Designing a minibinder against a DUF2480 family protein

The target is a DUF2480 family protein from a Bacteroidota bacterium.

Target sequence: MEEEKIINRVAQSGIVSIDLEDLVPYRDSKSVDIAEQLFQGLILKEADFRAWIKESDWLAYKDCDVAIHCSVDAVVPTWAYMLVASALQDYTSSVYFCSPAQLNAMVVERELSVIRPEDYLDKRVVIKGCGNRAISNHAYILLTSKLVPVVKSLMFGEPCSTVPVYKQRK

Starting binder sequence: MSEEEELRKLIEALRKAKDLSPEEAVEVMRSSGFGYLVRGLEYGQVKKLASEENLKKLEKRLEEYEKEDQ

Folding the sequences together gives this model.
Amino acid sequence: MEEEKIINRVAQSGIVSIDLEDLVPYRDSKSVDIAEQLFQGLILKEADFRAWIKESDWLAYKDCDVAIHCSVDAVVPTWAYMLVASALQDYTSSVYFCSPAQLNAMVVERELSVIRPEDYLDKRVVIKGCGNRAISNHAYILLTSKLVPVVKSLMFGEPCSTVPVYKQRK
Amino acid sequence: MSEEEELRKLIEALRKAKDLSPEEAVEVMRSSGFGYLVRGLEYGQVKKLASEENLKKLEKRLEEYEKEDQ
């Protein structure tokens, strides 16, 4: 009798547990709103914008998820958004063109993109429920969409208390 | 040049550009000293910049300056 055999018993049963808190690490959320840099609240003036880029404290965004957007209906040239993204490059790679409300969905899409569905072929998968941190419903939906085509079954919850979601029909 | 005078000149240029083709609108903006506002814009963005909706917003801002003289 050995602990290694007990641990391997779970792996050998073909049950794989996925914890979304591990797949989507917590980072602070921040945003950059171009509207604050517009002449008359509507017009982007290149010289003023470039000066603002140069003088801003981009270190404040270090290791954050960052939404870049314009909260007013103004014409913002694409290069302006590119300048913001370039300024952030040394501090965070988690940068998106979206509203602050959309930021979590963008982050979830990126973090779950590394999931290889073929690694779960014919596995019985349990997606772990509530943890120490709220995980958006979008993360659960996206993971379900990736896994259902390849898994034998998909369950939600803890090993001793699961809710069936999908079972492959033969 | 004051912000009010700059805004007035911008509105004048955009009014001239409003009903023109995108290519003609860009040329009007360049010749009026506002070429920097259309550099790198797609034709749809040029038309939006010179749209009646956008012009009305800018004119409202200009009216705010003029109310202070009443």
């Amino acid at each position: 009798m050995e602990e290694e055999k007990i641990i391997n018993r779970v792996a050998q049963s073909g049950i794989v547990s996925i914890d979304l808190e591990d797949l989507v690490p917590y980072r602070d959320s921040k945003s950059v709103d171009i509207a604050e840099q517009l002449f008359q609240g509507l017009i982007l003036k290149e010289a003023d914008f470039r000066a603002w880029i140069k003088e801003s404290d981009w270190l404040a965004y270090k290791d954050c998820d960052v939404a870049i957007h314009c909260s007013v209906d103004a014409v913002v040239p694409t290069w302006a958004y590119m300048l913001v993204a370039s300024a952030l490059q040394d501090y965070t790679s988690s940068v998106y063109f979206c509203s602050p409300a959309q930021l979590n969905a963008m982050v979830v899409e990126r973090e779950l993109s590394v999931i290889r569905p073929e690694d779960y072929l014919d596995k019985r998968v349990v997606i772990k429920g509530c943890g120490n941190r709220a995980i958006s419903n979008h993360a659960y939906i996206l993971l379900t969409s990736k896994l259902v085509p390849v898994v034998k079954s998909l369950m939600f919850g803890e090993p001793c208390s699961t809710v069936p979601v999908y079972k492959q029909r033969k | 040049m004051s912000e009010e005078e700059e805004l007035r000149k911008l509105i004048e240029a955009l009014r001239k550009a409003k009903d023109l083709s995108p290519e003609e609108a860009v040329e009007v903006m360049r010749s009026s000293g506002f070429g920097y506002l259309v550099r790198g814009l797609e034709y749809g963005q040029v038309k939006k910049l010179a749209s009646e909706e956008n012009l009305k917003k800018l004119e409202k801002r200009l009216e705010e300056y003029e109310k202070e003289d009443q």

All structures and binding outcomes described here come from computation, and none has been measured.

The first candidate, Q45R+R61W, has much lower predicted affinity than the starting design, which serves as the parent. In that parent, Q45 on helix 4 rests against the target's V75, and R61 on helix 5 hydrogen-bonds to the backbone of target Q40. The edited binder cannot be placed reliably, so its contacts are unknown and the loss cannot be assigned to either edit.

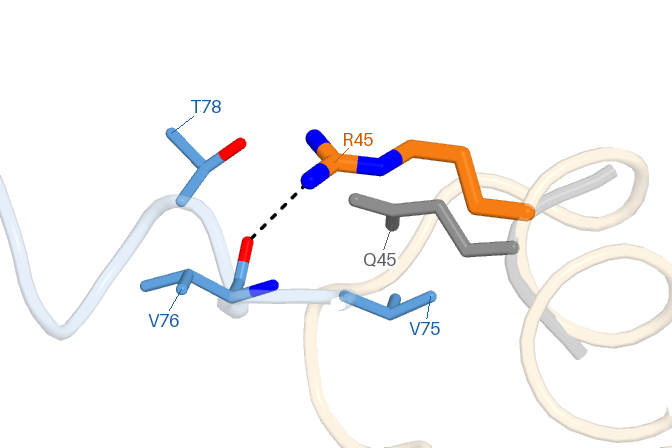
Q45R near target V75, V76 and T78, with the old side chain in gray, the new one in orange and target residues in blue. These views use one predicted model apiece and draw its polar contacts as dashes; only those that persist from model to model count as bonds in the text.

Y36R+Q45Y is predicted to diminish binding. The parent's Y36, on helix 3, lies against target K45, while its Q45 touches V75. Arginine next to a lysine could be repelled, and tyrosine may be too bulky beside V75, but the modelled pose is too uncertain to check either idea.

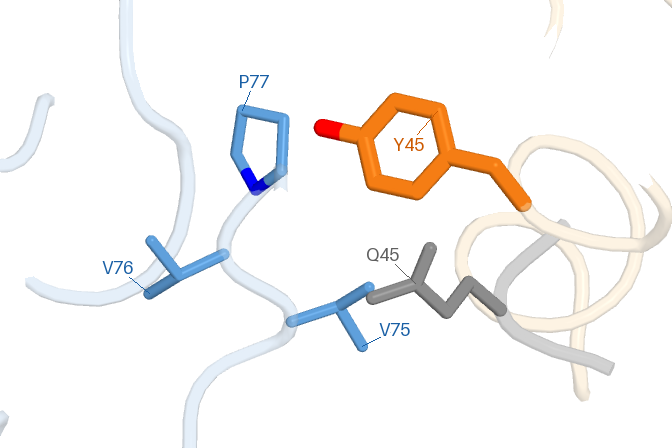
Q45Y with target V75, V76 and P77.

With L10I+S21T, predicted affinity increases. On helix 1, L10 touches target I43, whereas I10 leans toward F39, and the binder's L58 now reaches I43. Loop position 21 has no lasting target contact as serine or threonine. Rearranged hydrophobic packing is a plausible cause, although the edits are not tested separately. This candidate becomes the parent.

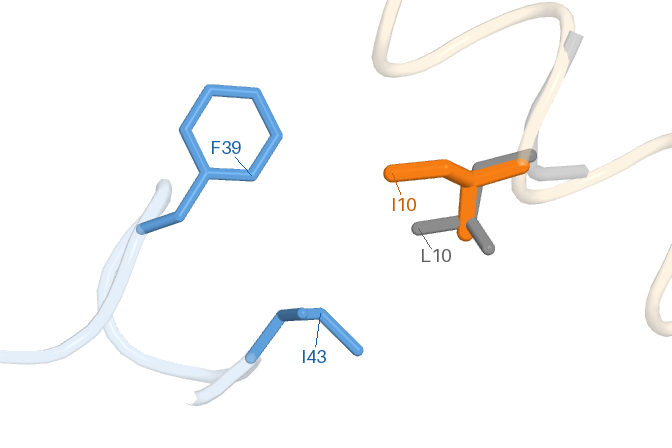
L10I with target F39 and I43.

L37Y+L58Y is predicted to destabilize the complex severely. Y37 on helix 3 keeps the leucine's contact with target I43 and adds K45, and Y58 on helix 5 still meets L42 and I43. Elsewhere in the binder, I10 reaches I43 and K57 loses L42. The larger rings may crowd this patch, since touching more of the target need not mean fitting it better.

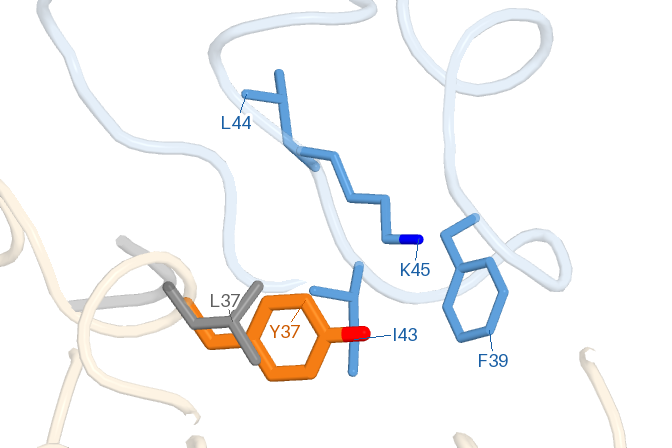
L37Y with target F39, I43, L44 and K45.

Predicted affinity is lower for R39Y. The binder's R39, in a loop, forms a salt bridge with target E46 and a backbone hydrogen bond to W79, though it also sits near the positive R50. Tyrosine keeps the hydrogen bond and lies against E46 but has no charge to pair with it. The salt bridge appears to be worth more than relief from R50.

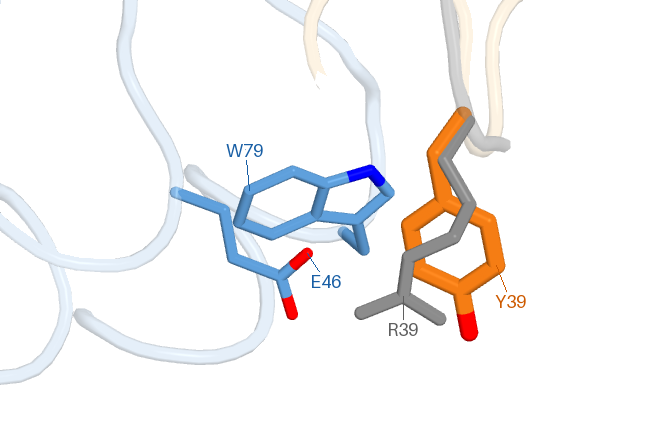
R39Y with target E46 and W79.

M29I is expected to enhance affinity. Neither side chain at this helix 2 position makes steady contact with the target, and the only interface change is that the binder's L37 slips back from I43. The contacts do not explain the gain, which might arise within the binder's own fold. M29I is carried forward in the new parent.

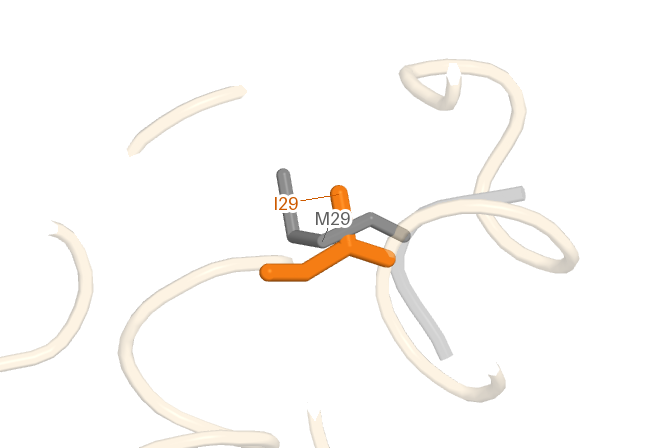
M29I, with no target residue near enough to draw.

L37F lowers predicted affinity. The parent's L37 only grazes target I43 and L44, and phenylalanine makes fuller contact with I43. Because this edit stands alone, it suggests that an aromatic ring suits the site less well than leucine, even without tyrosine's hydroxyl.

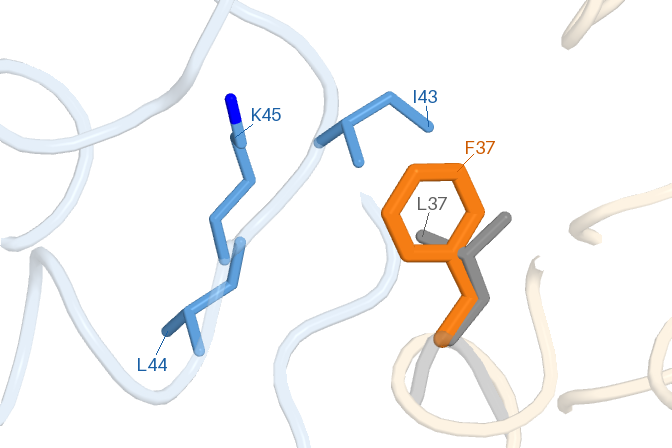
L37F with target I43, L44 and K45.

For L37Y+L58W, predicted affinity falls sharply. Y37 again touches target I43 and K45, and W58 keeps the leucine's contacts with L42 and I43. Around them the binder shifts: E3 gains a hydrogen bond to Q40, L49 reaches I43 and R61 reaches L42, but L7 and I10 leave F39 and K57 leaves L42. The added bulk may be displacing helix 1 from F39.

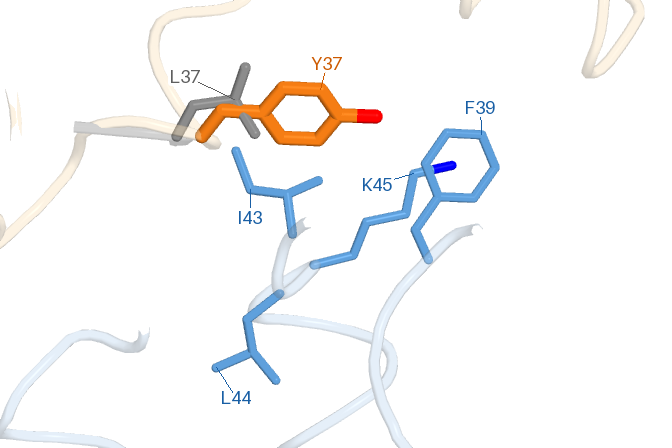
L37Y with target F39, I43, L44 and K45.

L49A+E53K is expected to reduce affinity. On helix 5, lysine turns the binder's like-charge encounter with target D73 into a salt bridge, and I10 also gains contact with I43. On helix 4, however, alanine hardly reaches V75, which L49 covers in the parent. The lost hydrophobic contact may outweigh an exposed charge pair, but the effect of E53K alone is unknown.

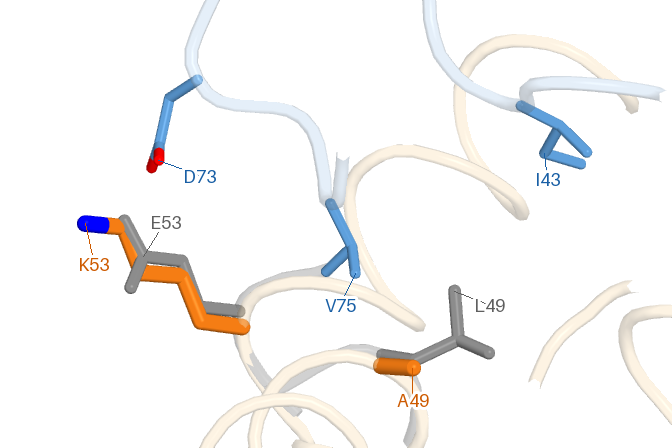
L49A+E53K with target I43, D73 and V75.

A large decrease in predicted affinity follows L58R+R61K. R58 retains target L42 but loses I43, and K61 lies against Q40 without arginine's hydrogen bond to its backbone. The binder's L7 also leaves Q40, while E3 bonds to it and I10 meets I43. A charge on a hydrophobic patch and a lost hydrogen bond could each be costly.

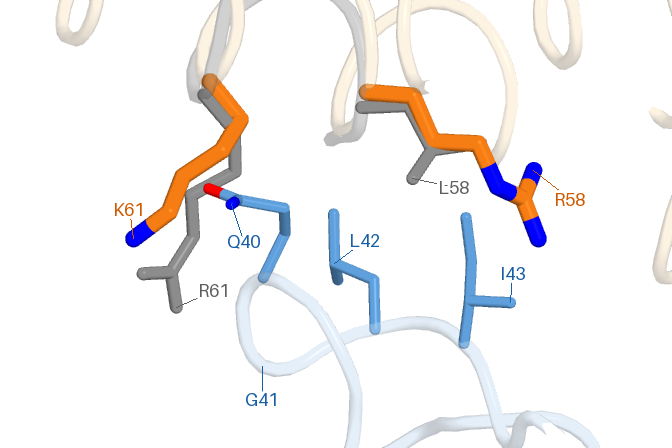
L58R+R61K with target Q40, G41, L42 and I43.

E6L+L41R is predicted to diminish binding greatly. In the parent, E6 on helix 1 touches target F39 and pairs with K45, and the loop residue L41 sits against V75 and P77. The edits remove a complementary charge and put a charge where the target is nonpolar. These are only possible causes, because no dependable pose emerges.

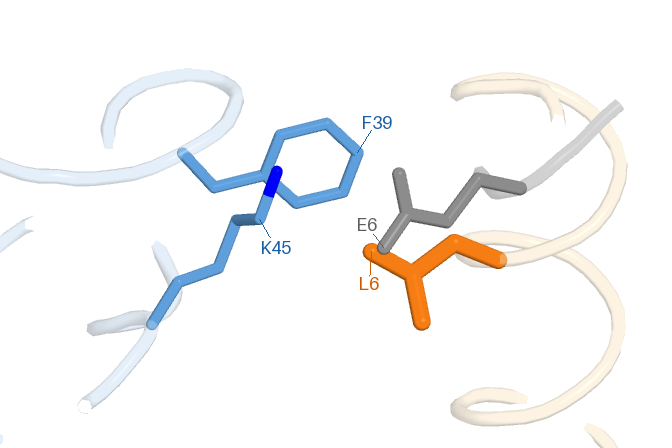
E6L with target F39 and K45.

With E3N+R61S, predicted affinity decreases. N3 on helix 1 keeps the glutamate's contact with target F39, but the short S61 scarcely reaches Q40 and loses the hydrogen bond to its backbone. Position 61 is the likelier cause, although the loss of charge at position 3 could contribute.

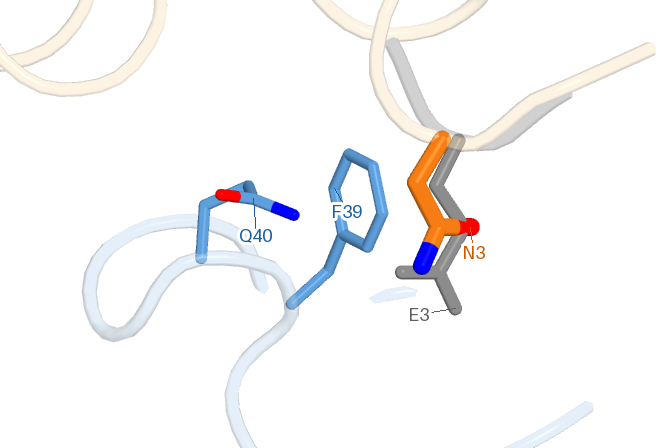
E3N with target F39 and Q40.

L7V+Q45R is predicted to destabilize the complex strongly. V7 on helix 1 still touches target F39 and Q40, but the neighboring I10 loses F39, while E3 gains a hydrogen bond to Q40. R45 lies along V75 and P77 without the hydrogen bond that this parent's Q45 makes to the V76 backbone. Both candidates with arginine here fare much worse, which suggests a preference for glutamine, though each carries another edit.

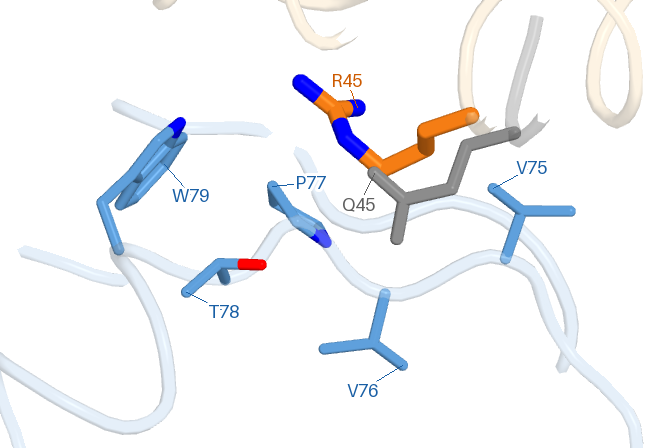
Q45R with target V75, V76, P77, T78 and W79.

Predicted affinity is far lower with E3L+E53L. The parent's E3 touches target F39 and its E53 sits near D73, but the edited binder adopts a different pose in which neither leucine holds a target contact. These glutamates may help favor the original orientation, so removing an apparent repulsion is no guarantee of a gain.

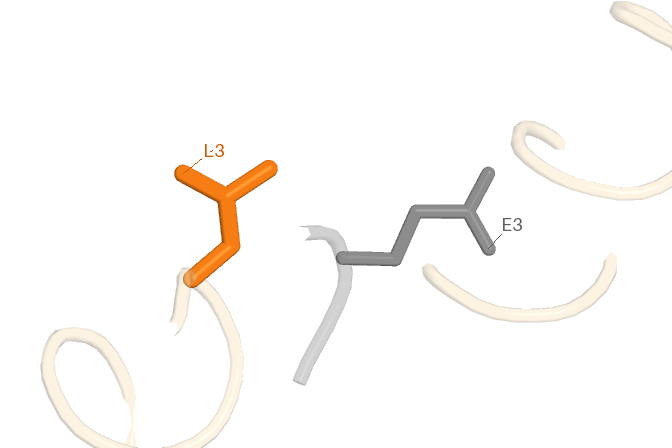
E3L, with the old binder laid onto the new pose and no target residue near enough to draw.

L41F is expected to reduce affinity. Phenylalanine meets the same target residues as leucine, V75 and P77, and the binder's E3 gains a hydrogen bond to Q40. The contacts offer no clear cause, but a flat, rigid ring may fit this surface less well than a branched aliphatic side chain.

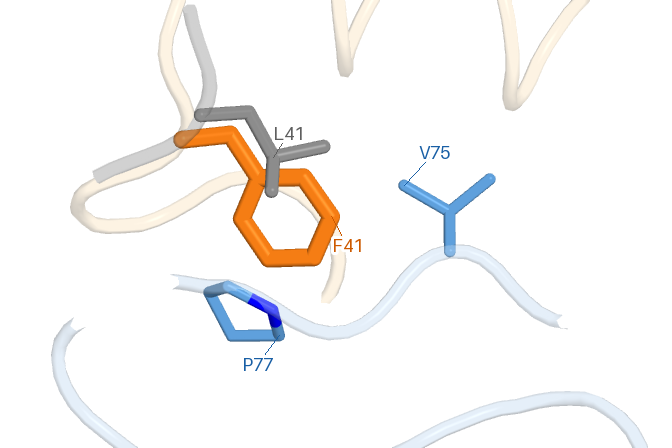
L41F with target V75 and P77.

N54F+Y65S is predicted to boost binding. Both positions lie on helix 5. N54 has no stable target contact, whereas F54 settles against L42 and I43. Serine gives up Y65's packing and hydrogen bond with target Q40, and the binder's E3 now bonds to Q40. The new hydrophobic contact probably drives the gain, though it is not isolated: this ring adds to the patch while leaving L37 and L58 in place. The candidate becomes the parent.

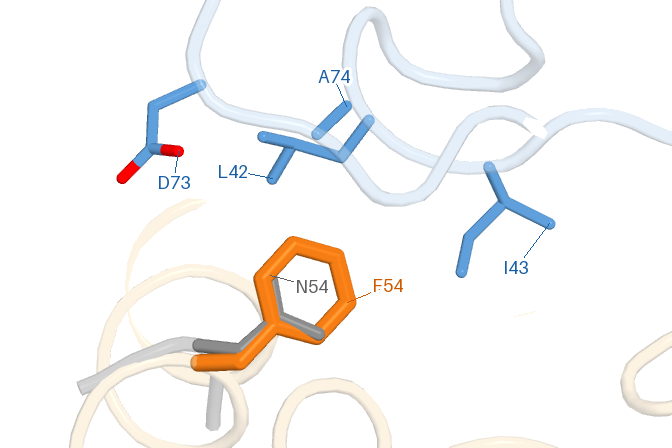
N54F with target L42, I43, D73 and A74.

R30K leaves predicted affinity about the same. Neither residue at this helix 2 position engages the target, and the positive charge is conserved, so little change is chemically reasonable. The parent keeps R30.

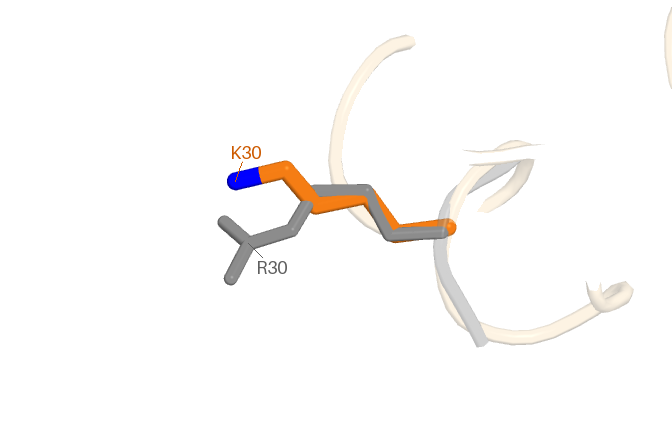
R30K, with no target residue near enough to draw.

With K57M, predicted affinity is essentially unchanged. K57 on helix 5 touches target L42 and makes both a salt bridge with D73 and a hydrogen bond to its backbone. Methionine lies against both residues without these polar bonds. Its packing may compensate, or the bonds may add little once the cost of shedding water is paid. The parent keeps K57.

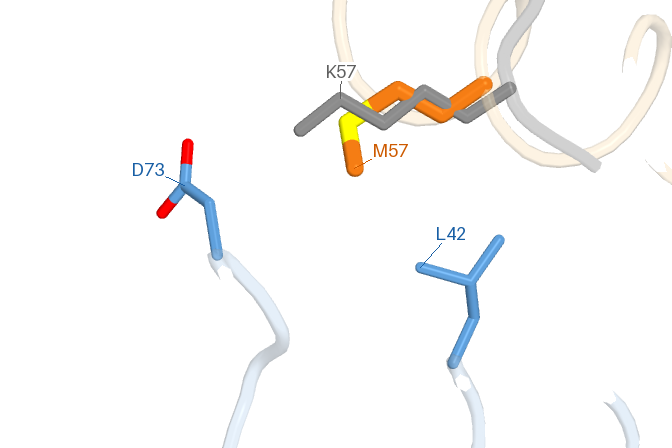
K57M with target L42 and D73.

The best design is therefore the parent carrying L10I+S21T+M29I+N54F+Y65S. Its predicted affinity is much higher than that of the starting design, and its interface is modelled with confidence.

Final binder sequence: MSEEEELRKIIEALRKAKDLTPEEAVEVIRSSGFGYLVRGLEYGQVKKLASEEFLKKLEKRLEESEKEDQ

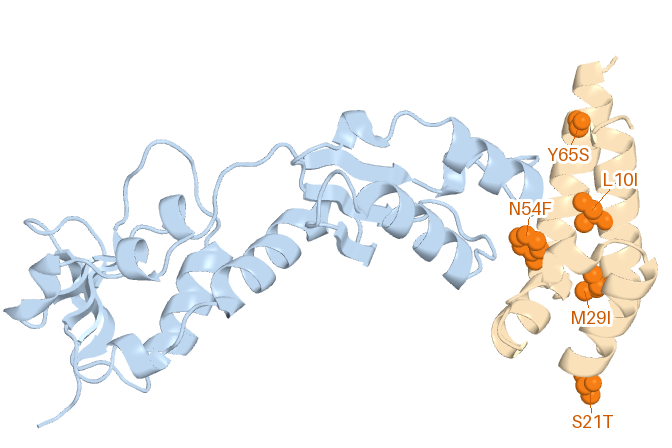
The whole final complex, with the target in pale blue, the binder in pale orange and the side chains that differ from the start as orange spheres.

The predictions favor a binder that covers the target's hydrophobic loop residues with well-sized nonpolar side chains. Target F39 takes the binder's L7 and I10, flanked by E3 and E6. Target L42 and I43 take F54 and L58, with L37 also against I43. Target V75 takes L41 and L49, and L41 extends to P77. Isoleucine is also favored at binder position 29, away from the interface.

Around this packing, the predictions favor arginine at binder position 39 to pair with target E46. With less certain evidence, they support keeping Q45 for the V76 backbone, R61 for Q40, and E6 and Y36 beside target K45. Near target D73, the final binder has a salt bridge from K48, while position 57 accepts lysine or methionine.

The clearest things to avoid are aromatic rings at binder positions 37 and 41 and loss of the charge at 39. Paired edits also caution against large rings at 58, arginine at 41, 45 or 58, smaller side chains at 7, 49 or 61, and leucines at 3 and 53 together.